The target is the energy transducer TonB from Campylobacter, and the binder is an antibody Fv. Every structure and binding outcome here comes from a computational model, and none has been measured.

Target sequence: MTKSSSENSSLKSGENSSNIVYLKSNDELFIKIKNEIIKNVIYPKVAKRLGYQGVVKVEFILDKNGLKSYGLKSESSFNSLNEAAIQALKKASSNFPNVDKEYQISLDIAFKIK

Starting design: VH: DVQLQESGPSLVKPSQTLSLTCSVTGDISEDHLRSWIRKFPGNRLEYMGYVAYNGGAVYNPSLKSRISITRDTSKNQYYLDLNSVTTEDTATYYCANGDFDYWGQGTLVTVSA VL: DIVLTQSPATLSVTPGNSVSLSCRASQSVENDLHWYQQKSHESPRLLIKAASTLLSGIPSRFSGSGSGTDFTLSINSVETEDFGMYFCQQLLRVPRTFGGGTKLEIK

In silico complex, binder last:
Amino acid sequence: MTKSSSENSSLKSGENSSNIVYLKSNDELFIKIKNEIIKNVIYPKVAKRLGYQGVVKVEFILDKNGLKSYGLKSESSFNSLNEAAIQALKKASSNFPNVDKEYQISLDIAFKIK
Amino acid sequence: DVQLQESGPSLVKPSQTLSLTCSVTGDISEDHLRSWIRKFPGNRLEYMGYVAYNGGAVYNPSLKSRISITRDTSKNQYYLDLNSVTTEDTATYYCANGDFDYWGQGTLVTVSA
Amino acid sequence: DIVLTQSPATLSVTPGNSVSLSCRASQSVENDLHWYQQKSHESPRLLIKAASTLLSGIPSRFSGSGSGTDFTLSINSVETEDFGMYFCQQLLRVPRTFGGGTKLEIK
């Protein structure tokens, strides 16, 4: 039957593709990791008093040795929220499930005043 | 204002290492992922990889073990090293932040004998 | 790697007319798709992030739509300053990949 992909100038990776596994948001492992991170989110008191709100998107690589790489994929307008998101990730990482593969994880951390 | 600026040689000989620097100024979080991208003749863009604040890097598998992206947080700089270059590595090289709203102006690197 | 296929490769348009540029992903990228304009001798300029979010300072005649695998950049009433290259980029998976581009040129 006909092939479904079109060719262009992009390089295609065959048998030598990266073995980093993108972790989908409905995966049980993702949900466990997200819950650990959310438990460790602390809304900075000064930021909350000043009404700072926003969403911080983090991206990290998790392997058998822990966080291999982590940082901001997208920042909020407020550095205190950005720092709070990174601290939540770092603190949560000690309670992440052990893994045998290298996983890519991206997720939003929201700071919203009720 | 946020500015990213590439610097380095414009001419590199085959088999050598291409080394570039991205200098970052302005009010942008140091925790942003720091990316390198290149544009080949013919308008093809290739994402090369990023380095995070903790020094962890993630690379395009197409570059295999030839690439190293590192950073020096005290200088607010990060670096691209591409080993064993060939003429096929001739391109304009860009640095960019994690969500790509800020790019450097680009630097053309020609690989030629 | 996720392959992004842009079509058409070249699009000729008379100023004042509207156009749509297509980007199709080989697998779902959810909404994590950016659109760029690049004029000769310039760096790429981010127009649309997350499929449909227009960046501040970008004219409202630009809009983005789509999710999953099929994405469209629309330019309502093309102006002469809009001619140039347009690229899509997915940011969902490493490596982040770009489409091959669409050249928008004057008819």

Numbering runs sequentially along each chain rather than by an antibody scheme. Binder residues are called heavy or light, and all others belong to the target.

The starting design sits along the target strand running from Gly71 to Ser74. Heavy Asp31 and heavy Leu33 in CDR-H1 pair their backbones with Leu72, and heavy Asp99 in CDR-H3 does so with Lys73. CDR-H2 meets the loop at Ser69 and Tyr70, while CDR-L3 reaches Tyr22 and Gln104. Salt bridges join light Asp32 to Lys73 and light Arg96 to Glu59. Each round mutates the parent sequence, the best design up to that point, and is compared with it.

## Round 1: heavy 32

Heavy His32 to Val, in CDR-H1, improves predicted binding. Both side chains pack against Leu72 and Glu75, so the partners stay the same. Elsewhere, heavy Ala52 comes to rest on Tyr70, and heavy Arg44 approaches the like-charged Lys12. A smaller residue may fit more easily between the two heavy positions that pair with the target strand. This variant becomes the parent sequence.

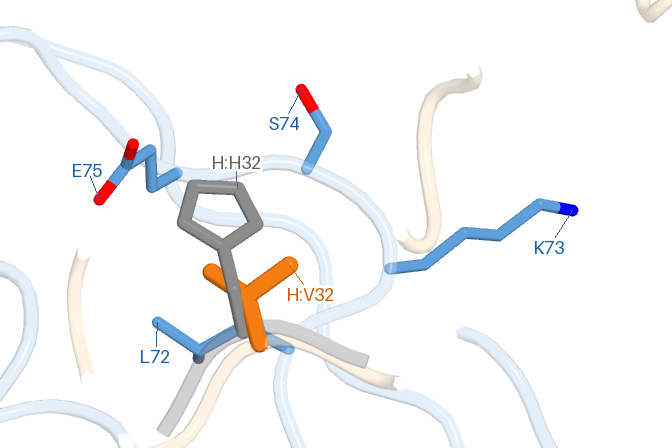
Heavy His32 to Val beside target Leu72 to Glu75, with the old side chain gray, the new one orange and target residues blue. Here and below, any dashes link polar atoms that lie close in one sampled model; only those that persist from model to model count as bonds in the text.

## Round 2: heavy 32 and 99

With heavy Val32 to Gly and heavy Asp99 to Gln together, predicted binding is essentially unchanged. Glycine gives up the valine's packing and only grazes Leu72 and Glu75. The glutamine keeps the hydrogen bond and packing with Ser74 and bonds to the Glu75 backbone, but the backbone pairing with Lys73 disappears as the pose shifts. Both mutations could be harmless, or their effects could cancel. Neither is kept.

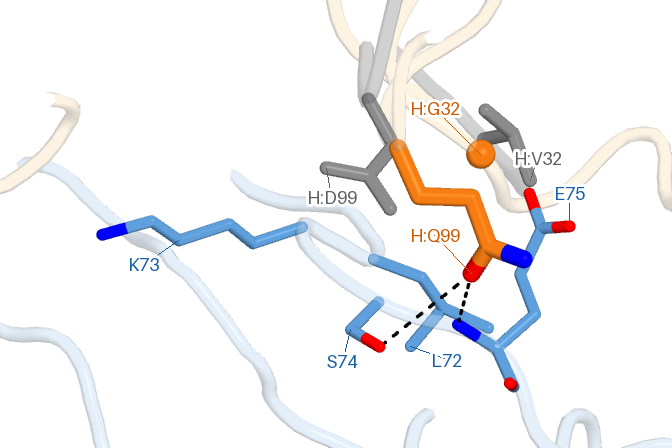
Heavy Val32 to Gly and heavy Asp99 to Gln, with target Leu72, Lys73, Ser74 and Glu75.

## Round 3: heavy 99

Heavy Asp99 to Gln alone sends computed binding sharply down. The glutamine packs on Ser74 and Glu75 and bonds to the Glu75 backbone, but loses both the Ser74 hydrogen bond and the pairing with Lys73. Heavy Ser29 and heavy Gly56 also lose backbone hydrogen bonds to the target. The short aspartate seems better matched to Ser74, and the contrast with round 2 suggests that glycine at heavy 32 offsets the glutamine's cost. The aspartate stays.

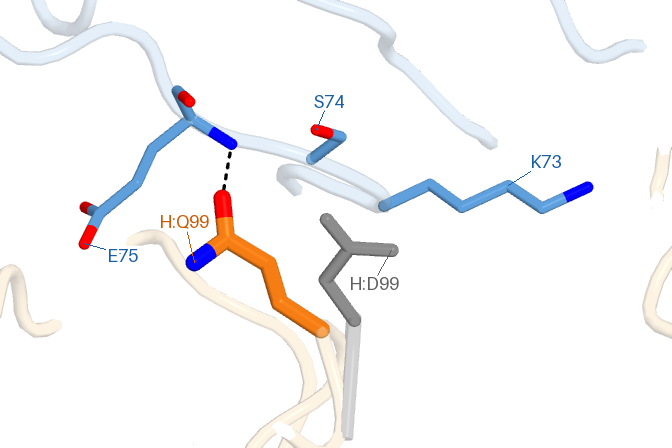
Heavy Asp99 to Gln near target Lys73, Ser74 and Glu75, with the old binder laid onto the new pose.

## Round 4: light 91

Light Leu91 to Asp, in CDR-L3, is far inferior by the score. The leucine packs against Lys73 and hydrogen-bonds to it through its backbone, whereas the variant cannot be placed reliably on the target. An acid beside a lysine looks attractive, but light Asp32 already pairs with that charge. The leucine probably supplies a nonpolar surface for the lysine's hydrocarbon stem, which aspartate cannot. The mutation is dropped.

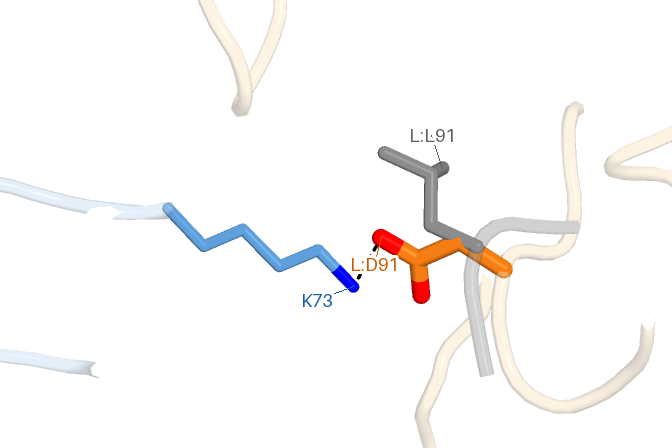
Light Leu91 to Asp, with target Lys73.

## Round 5: heavy 31 and 54

The modelled interface improves when heavy Asp31 to Tyr is combined with heavy Asn54 to Asp. The tyrosine preserves the backbone pairing with Leu72 and the packing on Leu72 and Ile86, and extends to Glu83 on the target helix. An aromatic ring plausibly suits this partly nonpolar, partly acidic patch better than a carboxylate.

In CDR-H2, heavy Asn54 bonds to the Lys68 backbone and packs on Tyr70. The aspartate instead bonds to the backbones of Ser69 and Tyr70 and packs on both, as suits a short acceptor beside an exposed loop. The pose shifts, and credit cannot be divided between the mutations. Both enter the parent sequence.

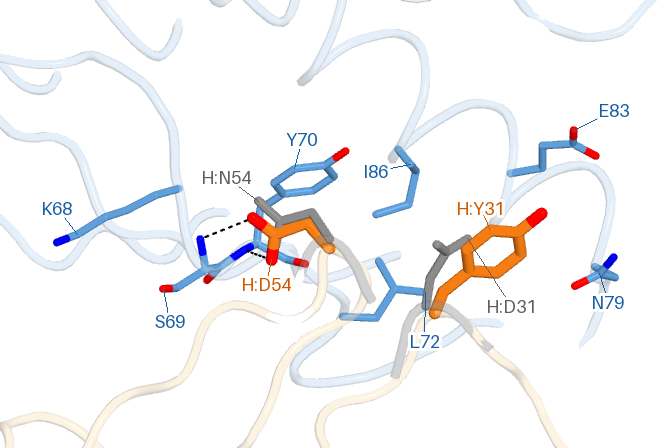
Heavy Asp31 to Tyr and heavy Asn54 to Asp, with target Lys68 to Tyr70, Leu72, Asn79, Glu83 and Ile86.

## Round 6: heavy 31

Heavy Tyr31 to Arg reduces predicted binding. The arginine keeps the contacts with Leu72 and Ile86, adds a hydrogen bond to Asn79, and replaces packing on Glu83 with a salt bridge. Those polar contacts may not repay the cost of ordering and desolvating a flexible, charged side chain in place of a broad ring. Tyrosine remains.

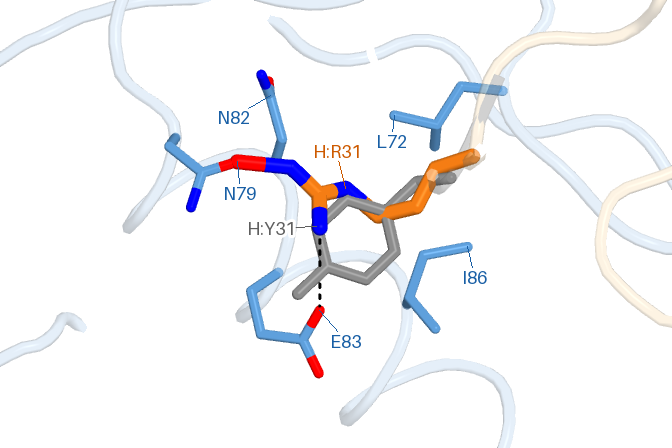
Heavy Tyr31 to Arg, with target Leu72, Asn79, Asn82, Glu83 and Ile86.

## Round 7: light 94

Light Val94 to Pro, in CDR-L3, leaves computed binding about level. Valine packs on Ser18 and Ile20, and proline on Ile20 and Gln104. Either compact, nonpolar residue appears able to cover Ile20. The parent sequence stands.

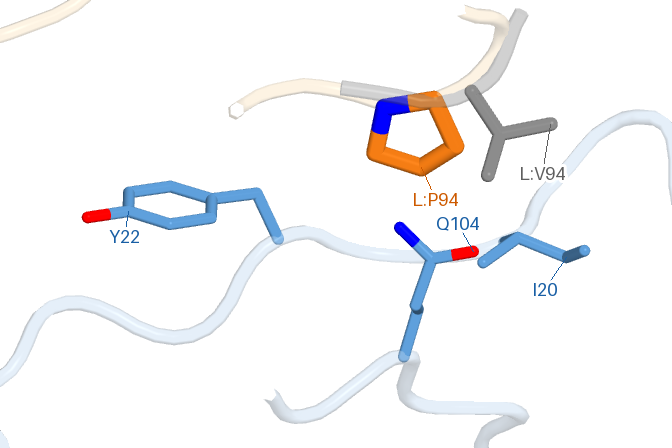
Light Val94 to Pro near target Ile20, Tyr22 and Gln104, with the old binder laid onto the new pose.

## Round 8: light 91

After light Leu91 to Trp, the modelled interface is neither better nor worse. Tryptophan retains the backbone hydrogen bond and packing with Lys73, although the pose shifts, light Glu30 loses its bond to Tyr22 and light Val94 leaves Ile20. Taken with round 4, this suggests that nonpolar character matters more here than size. The leucine is retained.

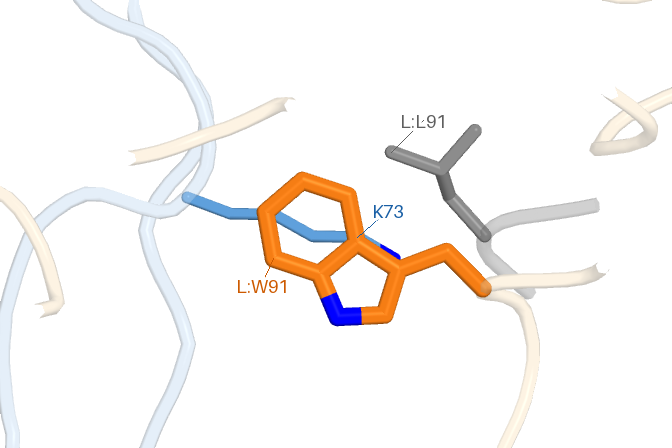
Light Leu91 to Trp, with target Lys73.

## Round 9: light 32

Computed binding goes down with light Asp32 to Val, in CDR-L1. The aspartate forms a salt bridge with Lys73, while valine finds no lasting contact with the target. This acid may be especially useful because the positive light Arg96 also lies near Lys73. The mutation is not adopted.

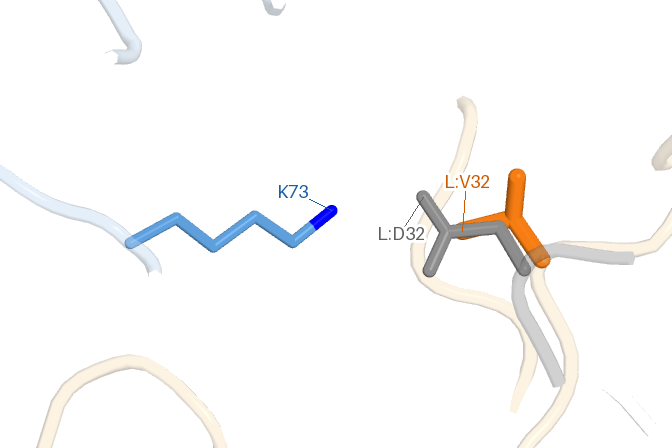
Light Asp32 to Val, with target Lys73.

## Round 10: light 93

Light Arg93 to Asn, in CDR-L3, makes no real difference to predicted binding. The arginine lies against Tyr22, whereas the shorter asparagine only brushes Tyr22 and Gln104, and light Glu30 loses its hydrogen bond to Tyr22. These contacts seem to contribute little. The parent sequence is unchanged.

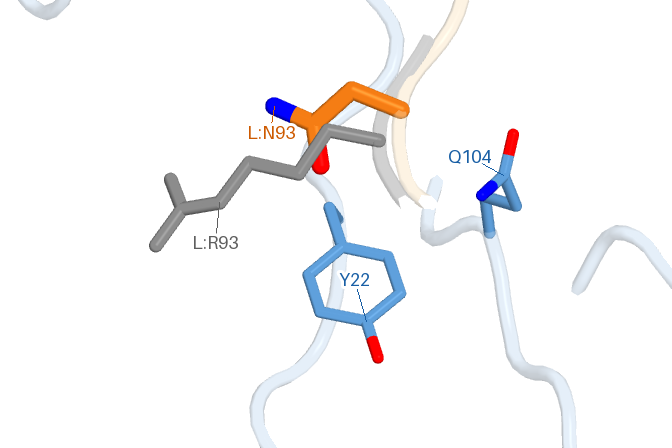
Light Arg93 to Asn, with target Tyr22 and Gln104.

## Round 11: light 92

Light Leu92 to Ser is about even with the parent sequence by the score. The leucine packs on Tyr22 and makes a backbone hydrogen bond to Gln104, and serine keeps only a faint contact with Tyr22. Heavy Asp99 gains packing on Ser74, which might compensate, but this again suggests that the Tyr22 edge is forgiving. Serine is not carried forward.

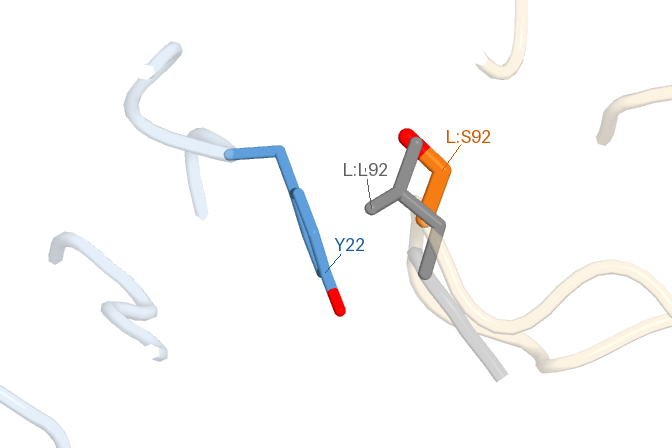
Light Leu92 to Ser, with target Tyr22.

## Round 12: heavy 32

Heavy Val32 to Gly, this time alone, makes computed binding go up. The valine packs on Glu75, and glycine scarcely reaches either Glu75 or Leu72. The gains come from other residues: heavy Ser29 packs on Glu75, heavy Tyr31 hydrogen-bonds to Glu83, and heavy Asp99 packs on Ser74. Removing the side chain probably gives CDR-H1 room or flexibility to settle against the target, consistent with rounds 1 and 2. Glycine joins the parent sequence.

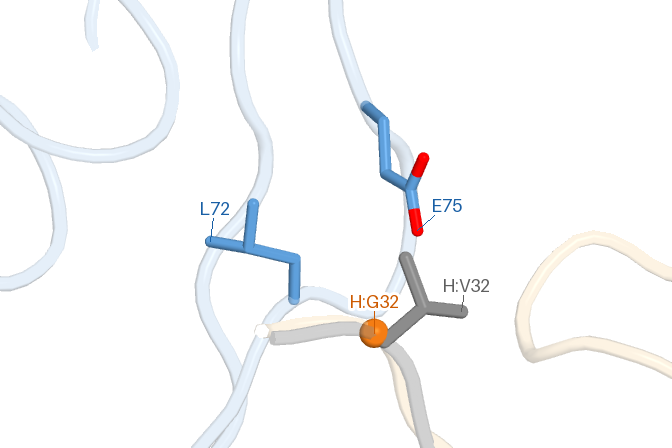
Heavy Val32 to Gly, with target Leu72 and Glu75.

## Round 13: heavy 33

The modelled interface deteriorates with heavy Leu33 to Thr. Leucine packs across Glu59, Gly71, Leu72 and Lys73, while threonine keeps only the packing on Glu59 and the backbone pairing with Leu72. The pose shifts, heavy Tyr50 loses its bond to Glu59, and light Leu91 no longer packs on Lys73. The short, polar threonine likely underfills the space over the strand, where Gly71 has no side chain to offer. Leucine stays.

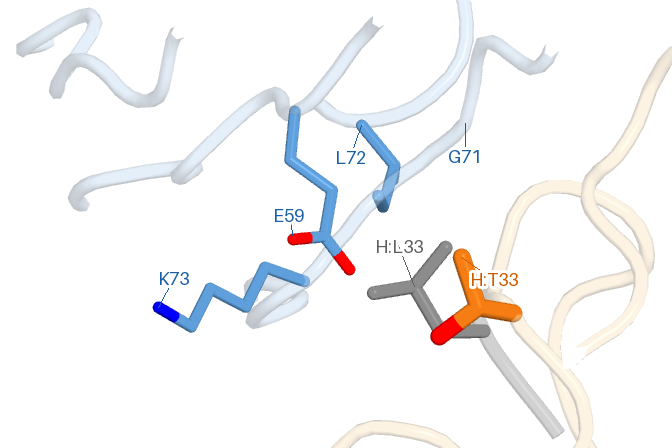
Heavy Leu33 to Thr, with target Glu59, Gly71, Leu72 and Lys73.

## Round 14: heavy 98 and light 30

Heavy Gly98 to Tyr together with light Glu30 to Tyr greatly reduces predicted binding. In the parent sequence the CDR-H3 glycine just reaches Lys73, and the CDR-L1 glutamate bonds to Tyr22. The variant has no trustworthy pose to inspect. Crowding near Lys73 is plausible, since the Tyr22 bond is lost harmlessly in rounds 8 and 10, but neither mutation is tested alone. Both are discarded.

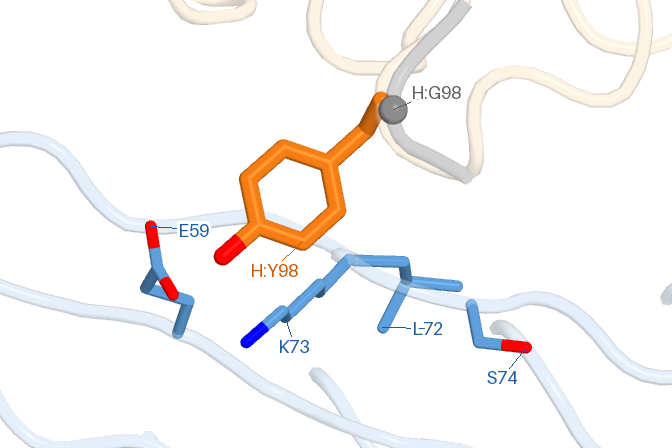
Heavy Gly98 to Tyr near target Glu59, Leu72, Lys73 and Ser74, with the variant laid onto the earlier design's pose.

## Round 15: light 92

Predicted binding holds steady with light Leu92 to Pro. Proline packs on Tyr22 as leucine does. Light Glu30 gains hydrogen bonds to Ser25, while heavy Tyr50 loses its bond to Glu59 and light Leu91 its bond to Lys73. These changes may balance, and as with serine, the position looks tolerant. The parent sequence stands.

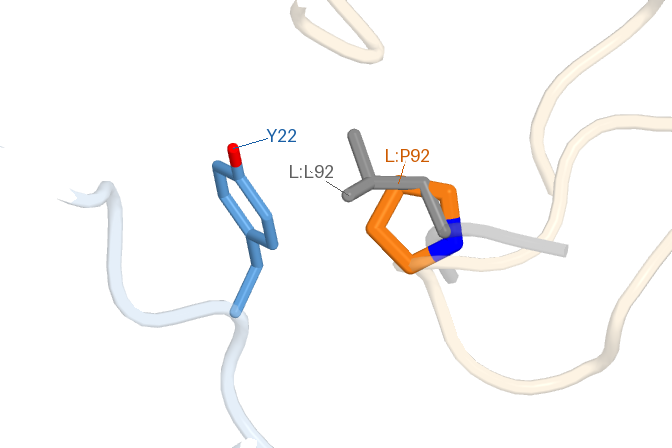
Light Leu92 to Pro, with target Tyr22.

## Round 16: heavy 31 and 99

Pairing heavy Tyr31 to Arg with heavy Asp99 to Glu gives a design that is inferior by the score. Arginine keeps most of the tyrosine's contacts and turns the Glu83 hydrogen bond into a salt bridge, but loses the packing on Asn82. Glutamate bonds to and packs on Ser74 just as aspartate does. Round 6 makes the arginine a likely contributor, though the glutamate's effect remains unknown. Neither is kept.

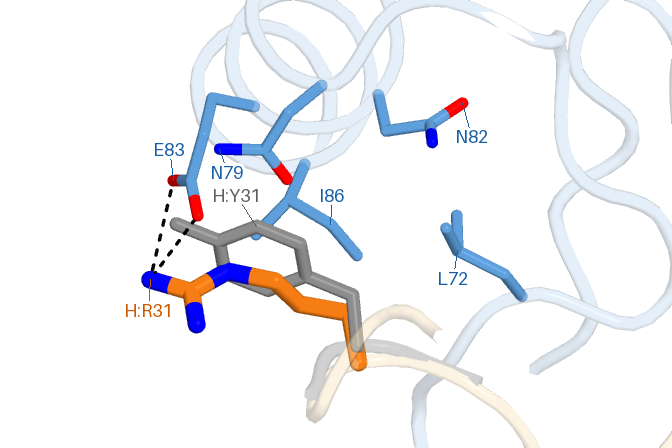
Heavy Tyr31 to Arg, with target Leu72, Asn79, Asn82, Glu83 and Ile86.

## Round 17: heavy 98 and light 93

Computed binding drops steeply with heavy Gly98 to Glu and light Arg93 to Asp. Before the change, the glycine lightly touches Lys73 and the arginine packs on Tyr22. Afterwards the model cannot settle on a pose. Light 93 accepts asparagine in round 10, and both variants replacing heavy Gly98 fare very poorly, so the glycine may be needed for space or loop shape. The added negative charge at light 93 could also matter. Both mutations are rejected.

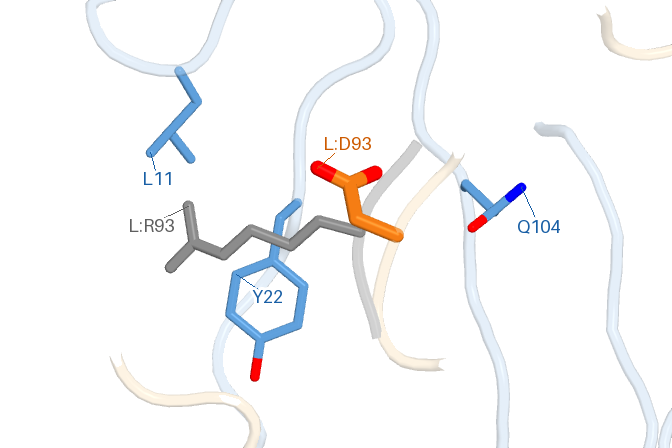
Light Arg93 to Asp near target Leu11, Tyr22 and Gln104, with the variant laid onto the earlier design's pose.

## The resulting design

The best design comes from round 12 and carries heavy Asp31 to Tyr, heavy His32 to Gly and heavy Asn54 to Asp, with the light chain untouched. Its predicted binding is far better than that of the start, and its interface is modelled with confidence.

Final design: VH: DVQLQESGPSLVKPSQTLSLTCSVTGDISEYGLRSWIRKFPGNRLEYMGYVAYDGGAVYNPSLKSRISITRDTSKNQYYLDLNSVTTEDTATYYCANGDFDYWGQGTLVTVSA VL: DIVLTQSPATLSVTPGNSVSLSCRASQSVENDLHWYQQKSHESPRLLIKAASTLLSGIPSRFSGSGSGTDFTLSINSVETEDFGMYFCQQLLRVPRTFGGGTKLEIK

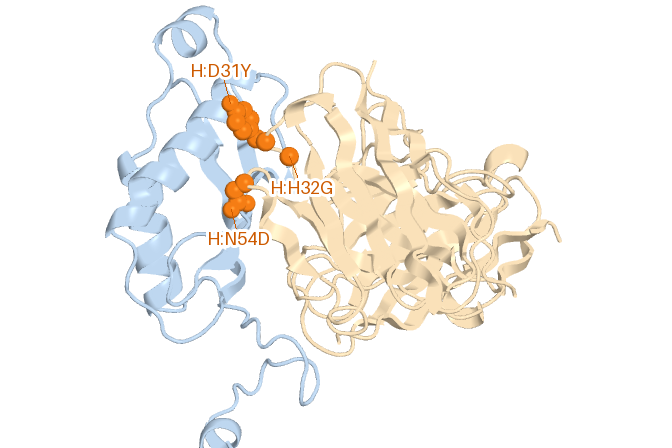
The whole final complex, with the target pale blue, the binder pale orange and side chains that differ from the start as orange spheres.

## What this target wants

The predictions favor a binder anchored on the Gly71 to Ser74 strand, with heavy 31 and 33 pairing their backbones with Leu72. They favor tyrosine at heavy 31 to cover Ile86 and reach Glu83, glycine at heavy 32, and leucine at heavy 33 to fill the space over the strand. Lys73 is best met by an acid at light 32 and a sizeable nonpolar residue at light 91, and Ser74 by aspartate at heavy 99. Aspartate at heavy 54 fits the Ser69 and Tyr70 backbone, though its own contribution is not isolated. Light Arg96 and heavy Tyr50 engage Glu59 but are never varied.

Light 92, 93 and 94 tolerate the uncharged replacements tried, without predicted gain. The predictions disfavor arginine at heavy 31 despite its salt bridge, threonine at heavy 33, an acid at light 91, loss of the acid at light 32, and glutamine at heavy 99, at least alongside heavy Val32. On evidence from paired mutations only, they also favor leaving heavy Gly98 as it is.